Designing a minibinder for a Pectinidae fatty acid-binding protein

The target is a fatty acid-binding protein from Pectinidae, with this sequence: MVEQFLNKWKADITSYSNFDEVMDAMQLEPMARQVFKEKAGTLEYQLDGDTWTALAGVEGLGVRKYVYKLGEEIEGIGLDGVPLKTTSILDGEALIENSTSQKTGIPITITRRVKGDILECTLLVDKKGVQMTYNMTKM

The starting binder has this sequence: MSFVEKFEELEEKHMNNLDSVNPKELEKLIEILEEFLEEIEEELAKNPEADKEVWNLYKKVKFIVDVFKGWLKFLKKQRKEEEKR

The two are predicted to dock like this:
Amino acid sequence: MVEQFLNKWKADITSYSNFDEVMDAMQLEPMARQVFKEKAGTLEYQLDGDTWTALAGVEGLGVRKYVYKLGEEIEGIGLDGVPLKTTSILDGEALIENSTSQKTGIPITITRRVKGDILECTLLVDKKGVQMTYNMTKM
Amino acid sequence: MSFVEKFEELEEKHMNNLDSVNPKELEKLIEILEEFLEEIEEELAKNPEADKEVWNLYKKVKFIVDVFKGWLKFLKKQRKEEEKR
Repeated sequence: MVEQFLNKWKADITSYSNFDEVMDAMQLEPMARQVFKEKAGTLEYQLDGDTWTALAGVEGLGVRKYVYKLGEEIEGIGLDGVPLKTTSILDGEALIENSTSQKTGIPITITRRVKGDILECTLLVDKKGVQMTYNMTKM
Repeated sequence: MSFVEKFEELEEKHMNNLDSVNPKELEKLIEILEEFLEEIEEELAKNPEADKEVWNLYKKVKFIVDVFKGWLKFLKKQRKEEEKR
């Protein structure tokens, strides 16, 4: 069931909906927005028992490695170098990540669902009601 | 060779194979990129009316360096916390 998530995934940068609106709502710096439009985000999940490993990155900028349990709040660092606090849970077929920027205090929720070789993602800026959608494909 | 082409070579040689969880590799990459920024800064100082492409490259590389510095700081913090346990 969760095995479907345990792959290497690459964002399809042409699949973004509402990118600019979400970037505004998140208050991301202009150059961060430009880089994220130009370079695909990457994500790999691994699972050993109840312990998850996530390798989150951007092409050419390496990866950040996180080792965690579901429901555990961890400290992270965003792909733009900004500190985060993040909790991940499973809700049915959805893998849900709640992250809060330690710079702005703005919370986001990323919901991921596997549909064949596609990881469908929705990024919601929780309190502002603005969201984007994007796809990631198996590498 | 243009600055854009030089950066593409740096990406291929040093960034595409980066082990970003290794602080020594990040430090080395940061040094390489900072040297590249100095080259661009020297050109921009001589030629403030430089092509938009060169100015944009400067801003992008500077952003990338700042990201890697933030990541390096985070990795060092994690290692110190693990050593105290």

All structures and binding effects described here are predicted by computer, and none is a laboratory measurement.

Is the binder variant with M15E and F74M predicted to outperform the starting design? No, it underperforms. The binder's M15, in helix 1, only brushes target G60 and L61, and glutamate makes no lasting contact. In helix 3, F74 lies against the target strand at E75, G76 and I77, while methionine keeps just the last two. Binder L18, V21 and V67 gain contacts, but S20 loses its hold on target G62 and V63. Either mutation could be responsible, and neither is kept.

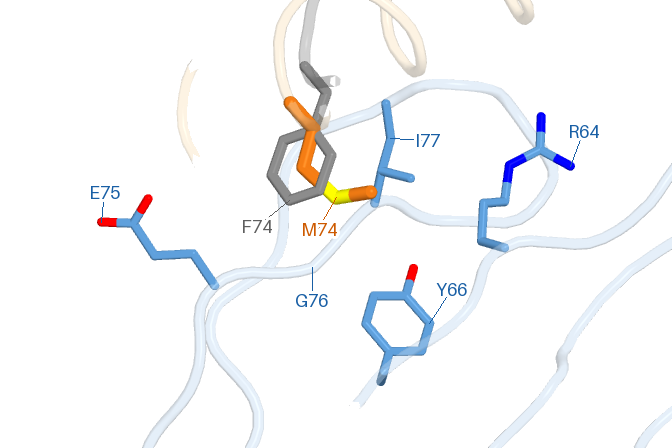
F74M beside target E75, G76 and I77, with the old side chain gray, the new one orange and target residues blue. Only one of the repeated predictions is pictured each time, with dashes for its possible hydrogen bonds; only those that persist from model to model count as bonds in the text.

Is the E11R and F74M variant predicted to strengthen or weaken binding? Neither; it stays about the same. Arginine removes the salt bridge from E11, in helix 1, to target K39, while M74 rests on target Y66, G76 and I77. Binder S20 and F68 lose contacts as loop residues L18 and D19 gain some, perhaps in compensation. Methionine at 74 can evidently be tolerated, but the starting design stays.

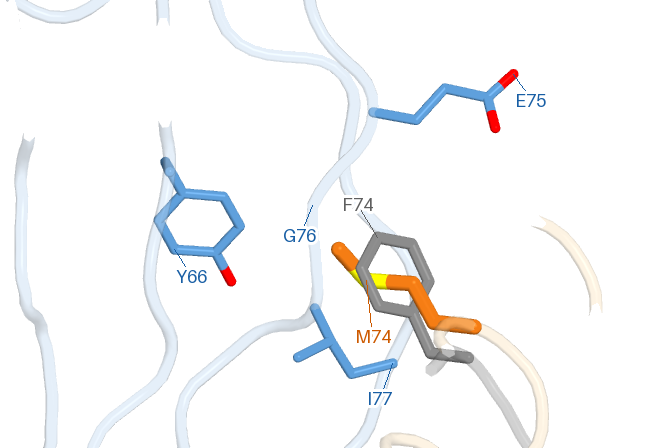
F74M with target Y66, E75, G76 and I77.

Should we expect the L18V and F63I variant to bind worse than the starting design? Yes, far worse. Originally, the binder's loop residue L18 grazes target L61 and G62, and F63 in helix 3 nestles against target M31, A32, V35 and D80. The variant cannot be placed reliably on the target, so its contacts are unknown. Both replacements are smaller and may leave hydrophobic surface uncovered.

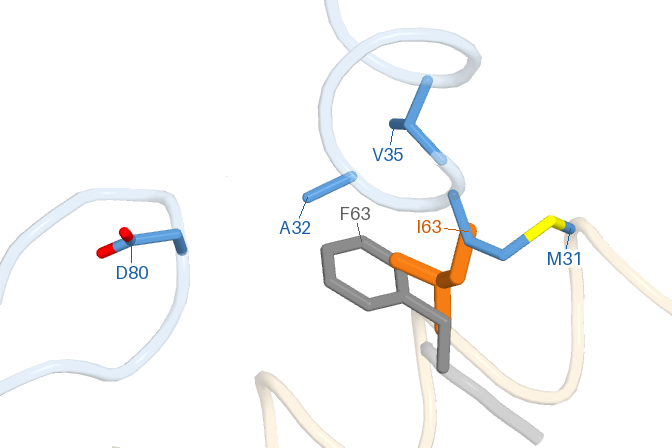
F63I with target M31, A32, V35 and D80.

Is the F68V and K77H variant predicted to outperform the starting design? No, they are on par. In helix 3, valine gives up F68's contact with target L61, and histidine turns K77's salt bridge with target E75 into a hydrogen bond. Neither original interaction seems essential, but the mutations are not carried forward.

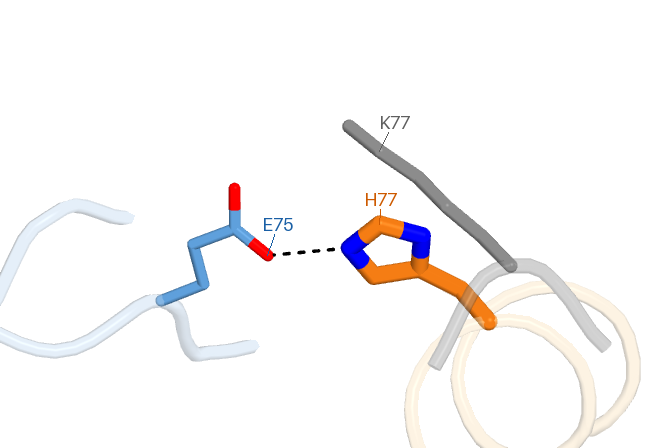
K77H beside target E75.

Does the variant with F63E and F74R strengthen or weaken predicted binding? It weakens it greatly, and no dependable binding arrangement emerges. The two binder phenylalanines had covered the target's M31 to V35 helix patch and its E75 to I77 strand. Charged side chains are costly to bury, and a glutamate at 63 could also repel target D80, though the two mutations cannot be judged separately.

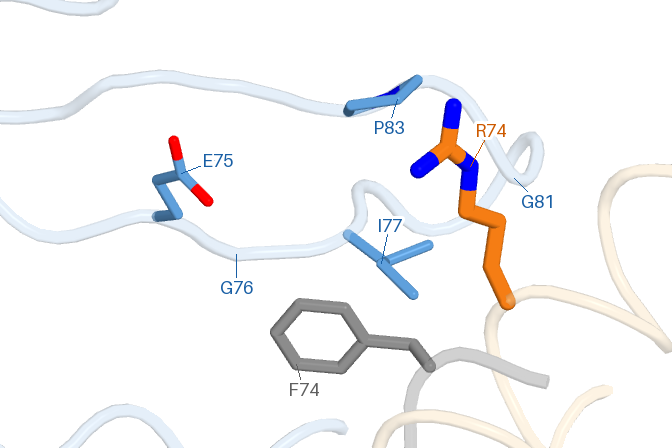
F74R with target E75, G76 and I77.

In deciding what to keep, should we expect the L18F and F63W variant to bind worse than the starting design? No, it should bind better. Where leucine hardly reached target L61 and G62, F18 now sits firmly against both. W63 keeps the same target partners as phenylalanine, M31, A32, V35 and D80, with a broader ring. More buried surface at either site could explain the gain. Both mutations are kept, making this the best design so far.

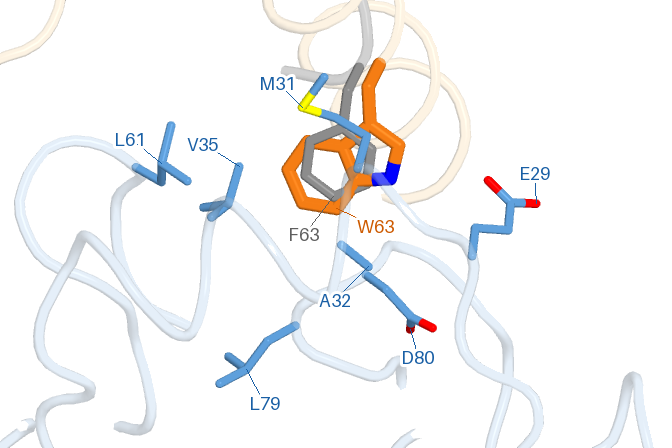
F63W among target M31, A32, V35 and D80.

Is the V54T and W63Y variant predicted to outperform the best design so far? No, it underperforms. Binder position 54, in helix 3, has no persistent target contact with either residue. Y63 still covers target M31, A32 and V35 but no longer meets D80. The smaller ring may fill this site less well, although an indirect effect of threonine is possible.

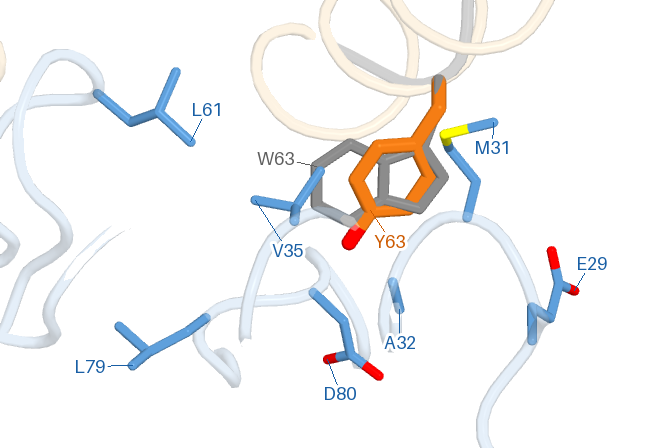
W63Y with target M31, A32, V35 and D80.

Is combining M15E with W63Y predicted to strengthen or weaken binding? It weakens it greatly. Glutamate drops the light contact with target G60 and L61, and tyrosine drops target D80. Binder W71 gains target G78 and L79, but S20 lets go of G62 and V63, as in the earlier M15E variant. A charge at 15 may unsettle the nearby binder loop.

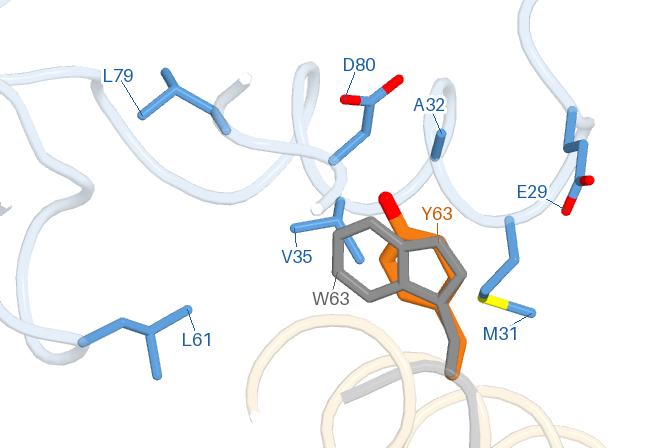
W63Y near target M31, A32, V35 and D80.

Should the F18D and F74V variant be expected to bind worse than the best design so far? Yes, far worse. Aspartate abandons target L61 and G62 and only skims K8 and V63, while binder S20 also loses its contacts. Valine reaches just I77 of the three target residues under F74. Removing aromatic cover from two separate patches probably accounts for the large drop.

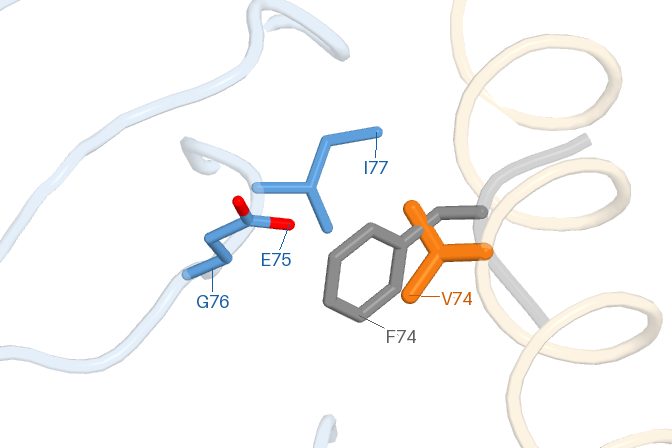
F74V with target E75, G76 and I77.

Is the H14Y and S20A variant predicted to outperform the best design so far? No, it underperforms. Position 14, in helix 1, forms no stable target contact before or after. Alanine at 20 still touches target G62 but lacks the hydroxyl that hydrogen bonds to the backbone of target V63. That bond is the visible loss, though H14Y may contribute.

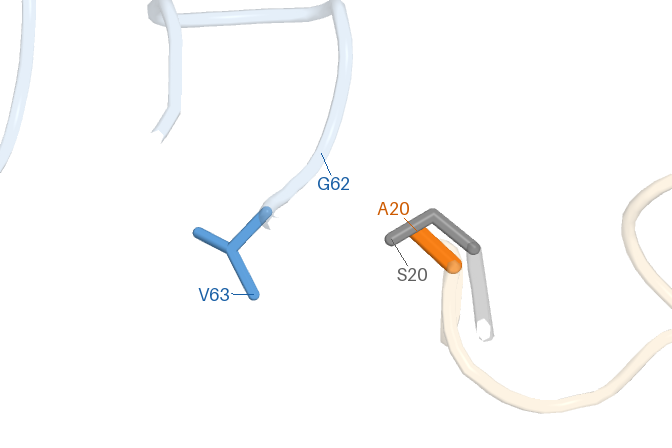
S20A beside target G62 and V63.

Do W63Y and G70N together strengthen or weaken predicted binding? Neither; it is about the same. Y63 again loses target D80. In helix 3, G70 scarcely meets target I77 and G81, whereas asparagine rests on G81 and hydrogen bonds to its backbone. Binder S20 adds a backbone hydrogen bond to target R64, and W71 gains G78 and L79. These additions may offset the smaller ring, but the variant is not kept.

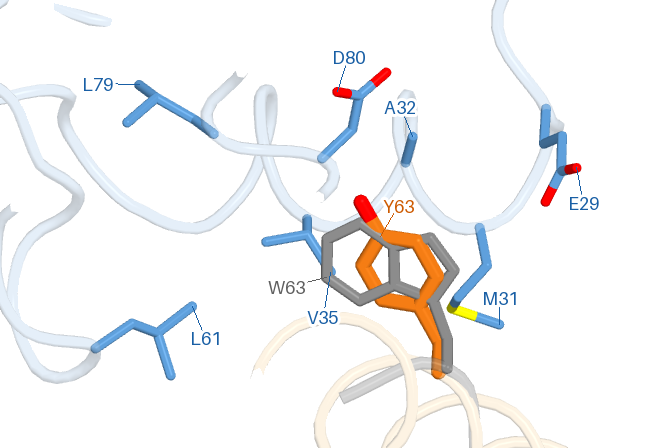
W63Y alongside target M31, A32, V35 and D80.

Would we expect the S20I and K77E variant to bind worse than the best design so far? Yes, worse. Isoleucine loses serine's contact with target G62 and its hydrogen bond to V63, only glancing off V63 and K65. Glutamate at 77 cannot pair with the like-charged target E75 and may repel it. A new hydrogen bond from binder W71 to target G78 apparently does not compensate.

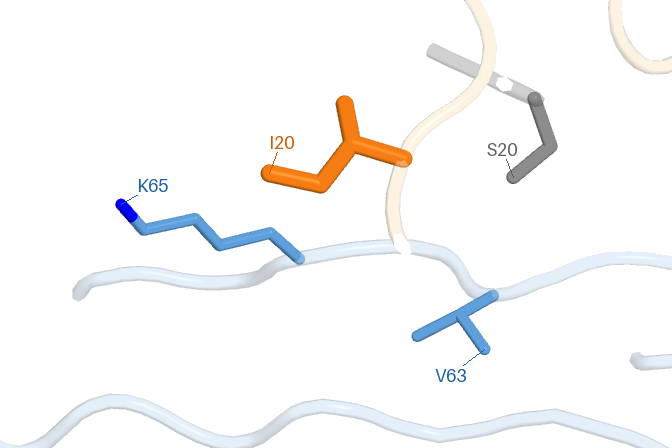
S20I near target V63 and K65, with the old binder laid onto the new pose.

Is the N56D and W63Y variant predicted to outperform the best design so far? No, it underperforms. Binder N56, in helix 3, hydrogen bonds to target Q34, and aspartate does not maintain that contact. With Y63 also missing target D80, both mutations loosen the hold around the target helix, which may outweigh W71's added bond to target G78.

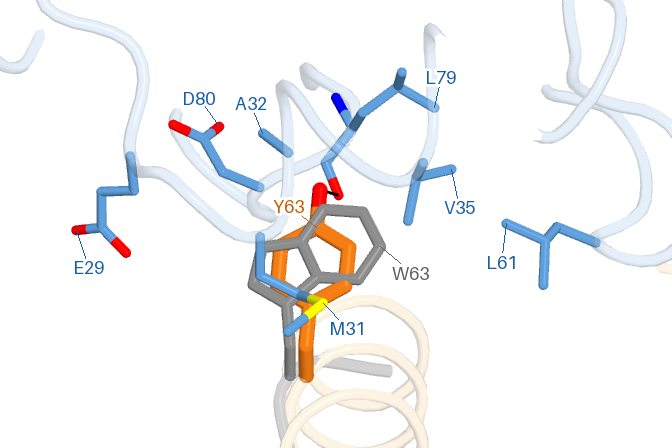
W63Y by target M31, A32, V35 and D80.

Is the W63Y and W71Q variant predicted to strengthen or weaken binding? Neither; it stays about level. Y63 trades target D80 for E29. Binder W71, in helix 3, spans target L61, R64 and I77, while glutamine touches only R64 but hydrogen bonds to it. That bond may help, yet the contacts do not fully explain why losing two tryptophans is tolerated. The best design so far is unchanged.

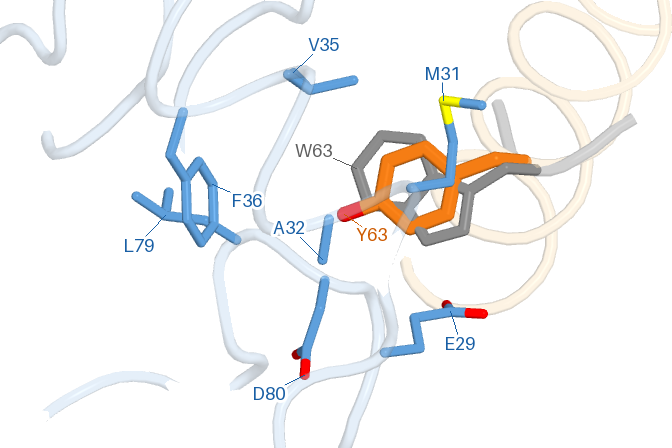
W63Y with target E29, M31, A32, V35 and D80.

Should we expect the L75D and E81K variant to bind worse than the best design so far? No, it should bind better. Neither original residue, late in helix 3, steadily contacts the target. Now binder D75 forms a salt bridge with target R64, and binder K81 forms one with target E75, which K77 releases. Binder W71 also gains target L79 and a hydrogen bond to the G78 backbone. Matching the local charges probably helps, though neither mutation is tested alone. Both join L18F and F63W in the best design so far.

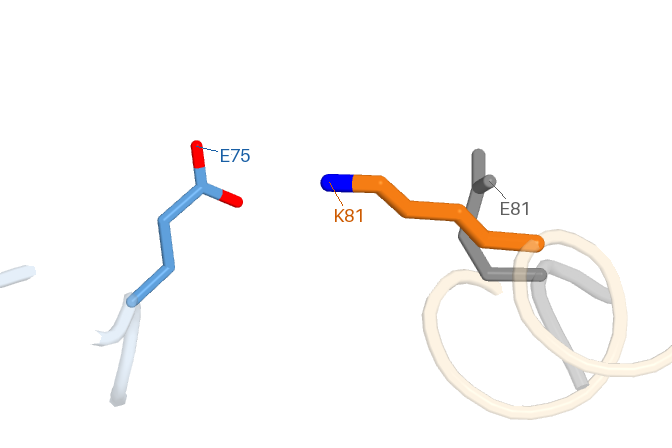
E81K beside target E75.

Is the E11V and M15E variant predicted to outperform this updated design? No, it underperforms. Valine exchanges the salt bridge with target K39 for contact with G60, and E15 again leaves target G60 and L61. Target G62 loses binder F18 while gaining W71, and S20's hydrogen bond to target V63 disappears. That bond is missing in each M15E variant, supporting the idea that glutamate disturbs the loop.

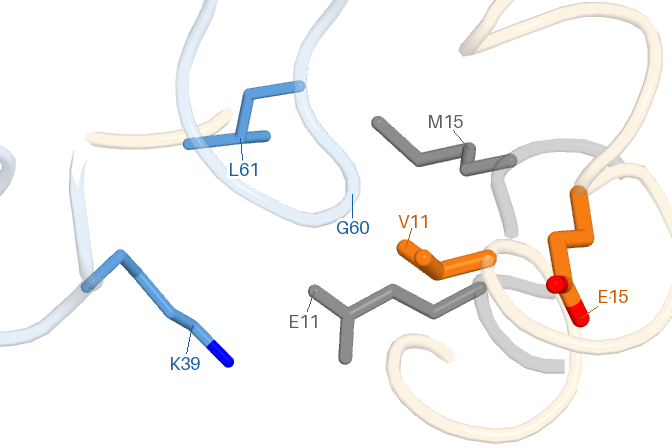
E11V and M15E with target K39, G60 and L61.

Does the N56K and W63Y variant strengthen or weaken predicted binding? It weakens it. In the best design so far, N56 lightly touches target M31 and Q34, and lysine holds neither. Y63 loses target D80, and binder K60 slips off target V35. Thinner coverage of the target helix is a plausible cause.

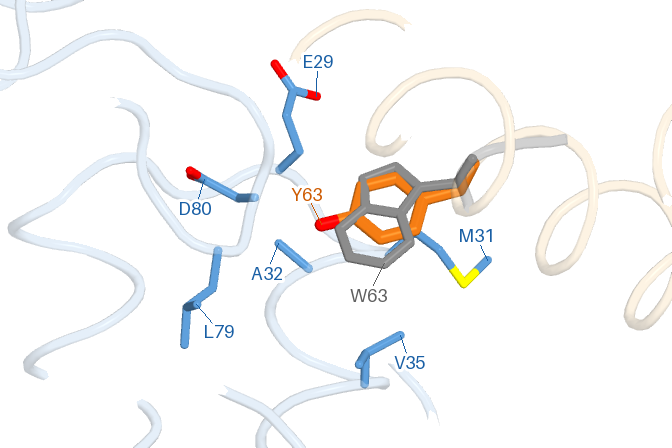
W63Y next to target M31, A32, V35 and D80.

Should the F74Y and K81L variant be expected to bind worse than the best design so far? No, about the same. Tyrosine loses target E75 but keeps a ring on G76 and I77 and hydrogen bonds to the G76 backbone. Leucine gives up the salt bridge with target E75. The changes may cancel, or both may matter little, and neither is kept.

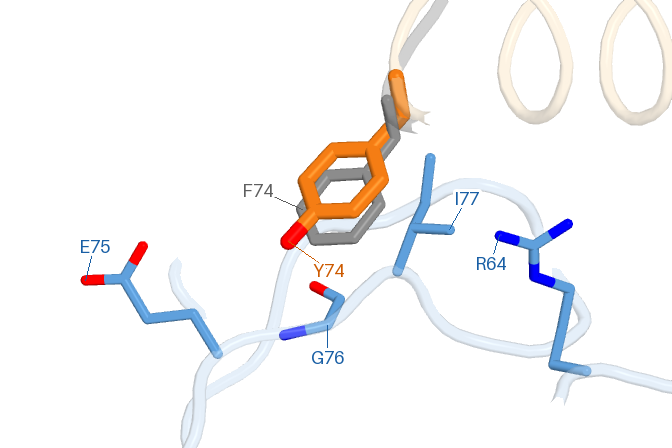
F74Y with target E75, G76 and I77.

Is the W63Y and F74H variant predicted to outperform the best design so far? No, it underperforms. Y63 loses target D80, and H74 keeps target G76 and I77 but loses E75. Both rings are smaller and more polar than those they replace, so they may cover their patches less effectively.

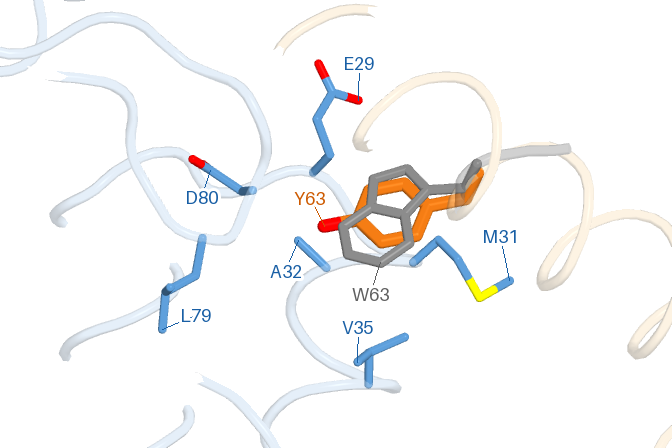
W63Y among target M31, A32, V35 and D80.

The best design overall carries L18F, F63W, L75D and E81K. It is predicted to bind far better than the start, with a confidently modelled interface, and its sequence is: MSFVEKFEELEEKHMNNFDSVNPKELEKLIEILEEFLEEIEEELAKNPEADKEVWNLYKKVKWIVDVFKGWLKFDKKQRKKEEKR

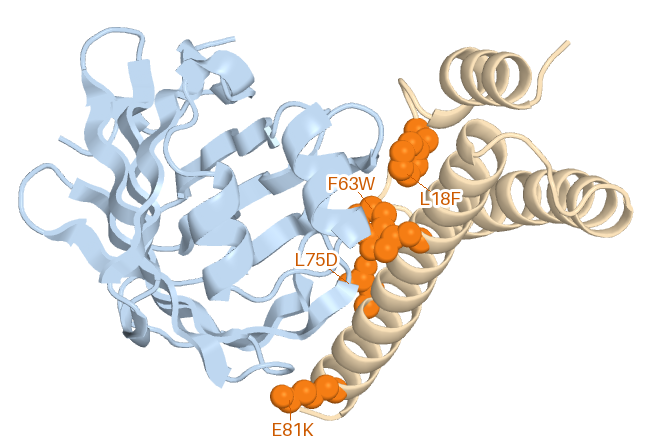
The final complex, with the target pale blue, the binder pale orange and the side chains that differ from the start as orange spheres.

For this target, the predictions favor large aromatic side chains on three patches: tryptophan at binder position 63 against target M31, A32, V35 and D80, phenylalanine at 18 against target L61 and G62, and phenylalanine at 74 over target G76 and I77, where tyrosine or methionine can be tolerated. Binder K60, I64, V67, F68 and W71 fill out the interface, although 68 and 71 accept smaller residues in some combinations.

Around these patches, the predictions favor serine at 20 for the target's V63 backbone, aspartate at 75 for target R64, and lysine at 81 for target E75. Glutamate at 11 pairs with target K39 but appears replaceable.

They disfavor glutamate at 15 or 77, charges at 56, and small aliphatic or charged residues at 18, 63 and 74. Tyrosine at 63 never yields an improvement over tryptophan. Because the mutations all come in pairs, these preferences remain inferences about each position.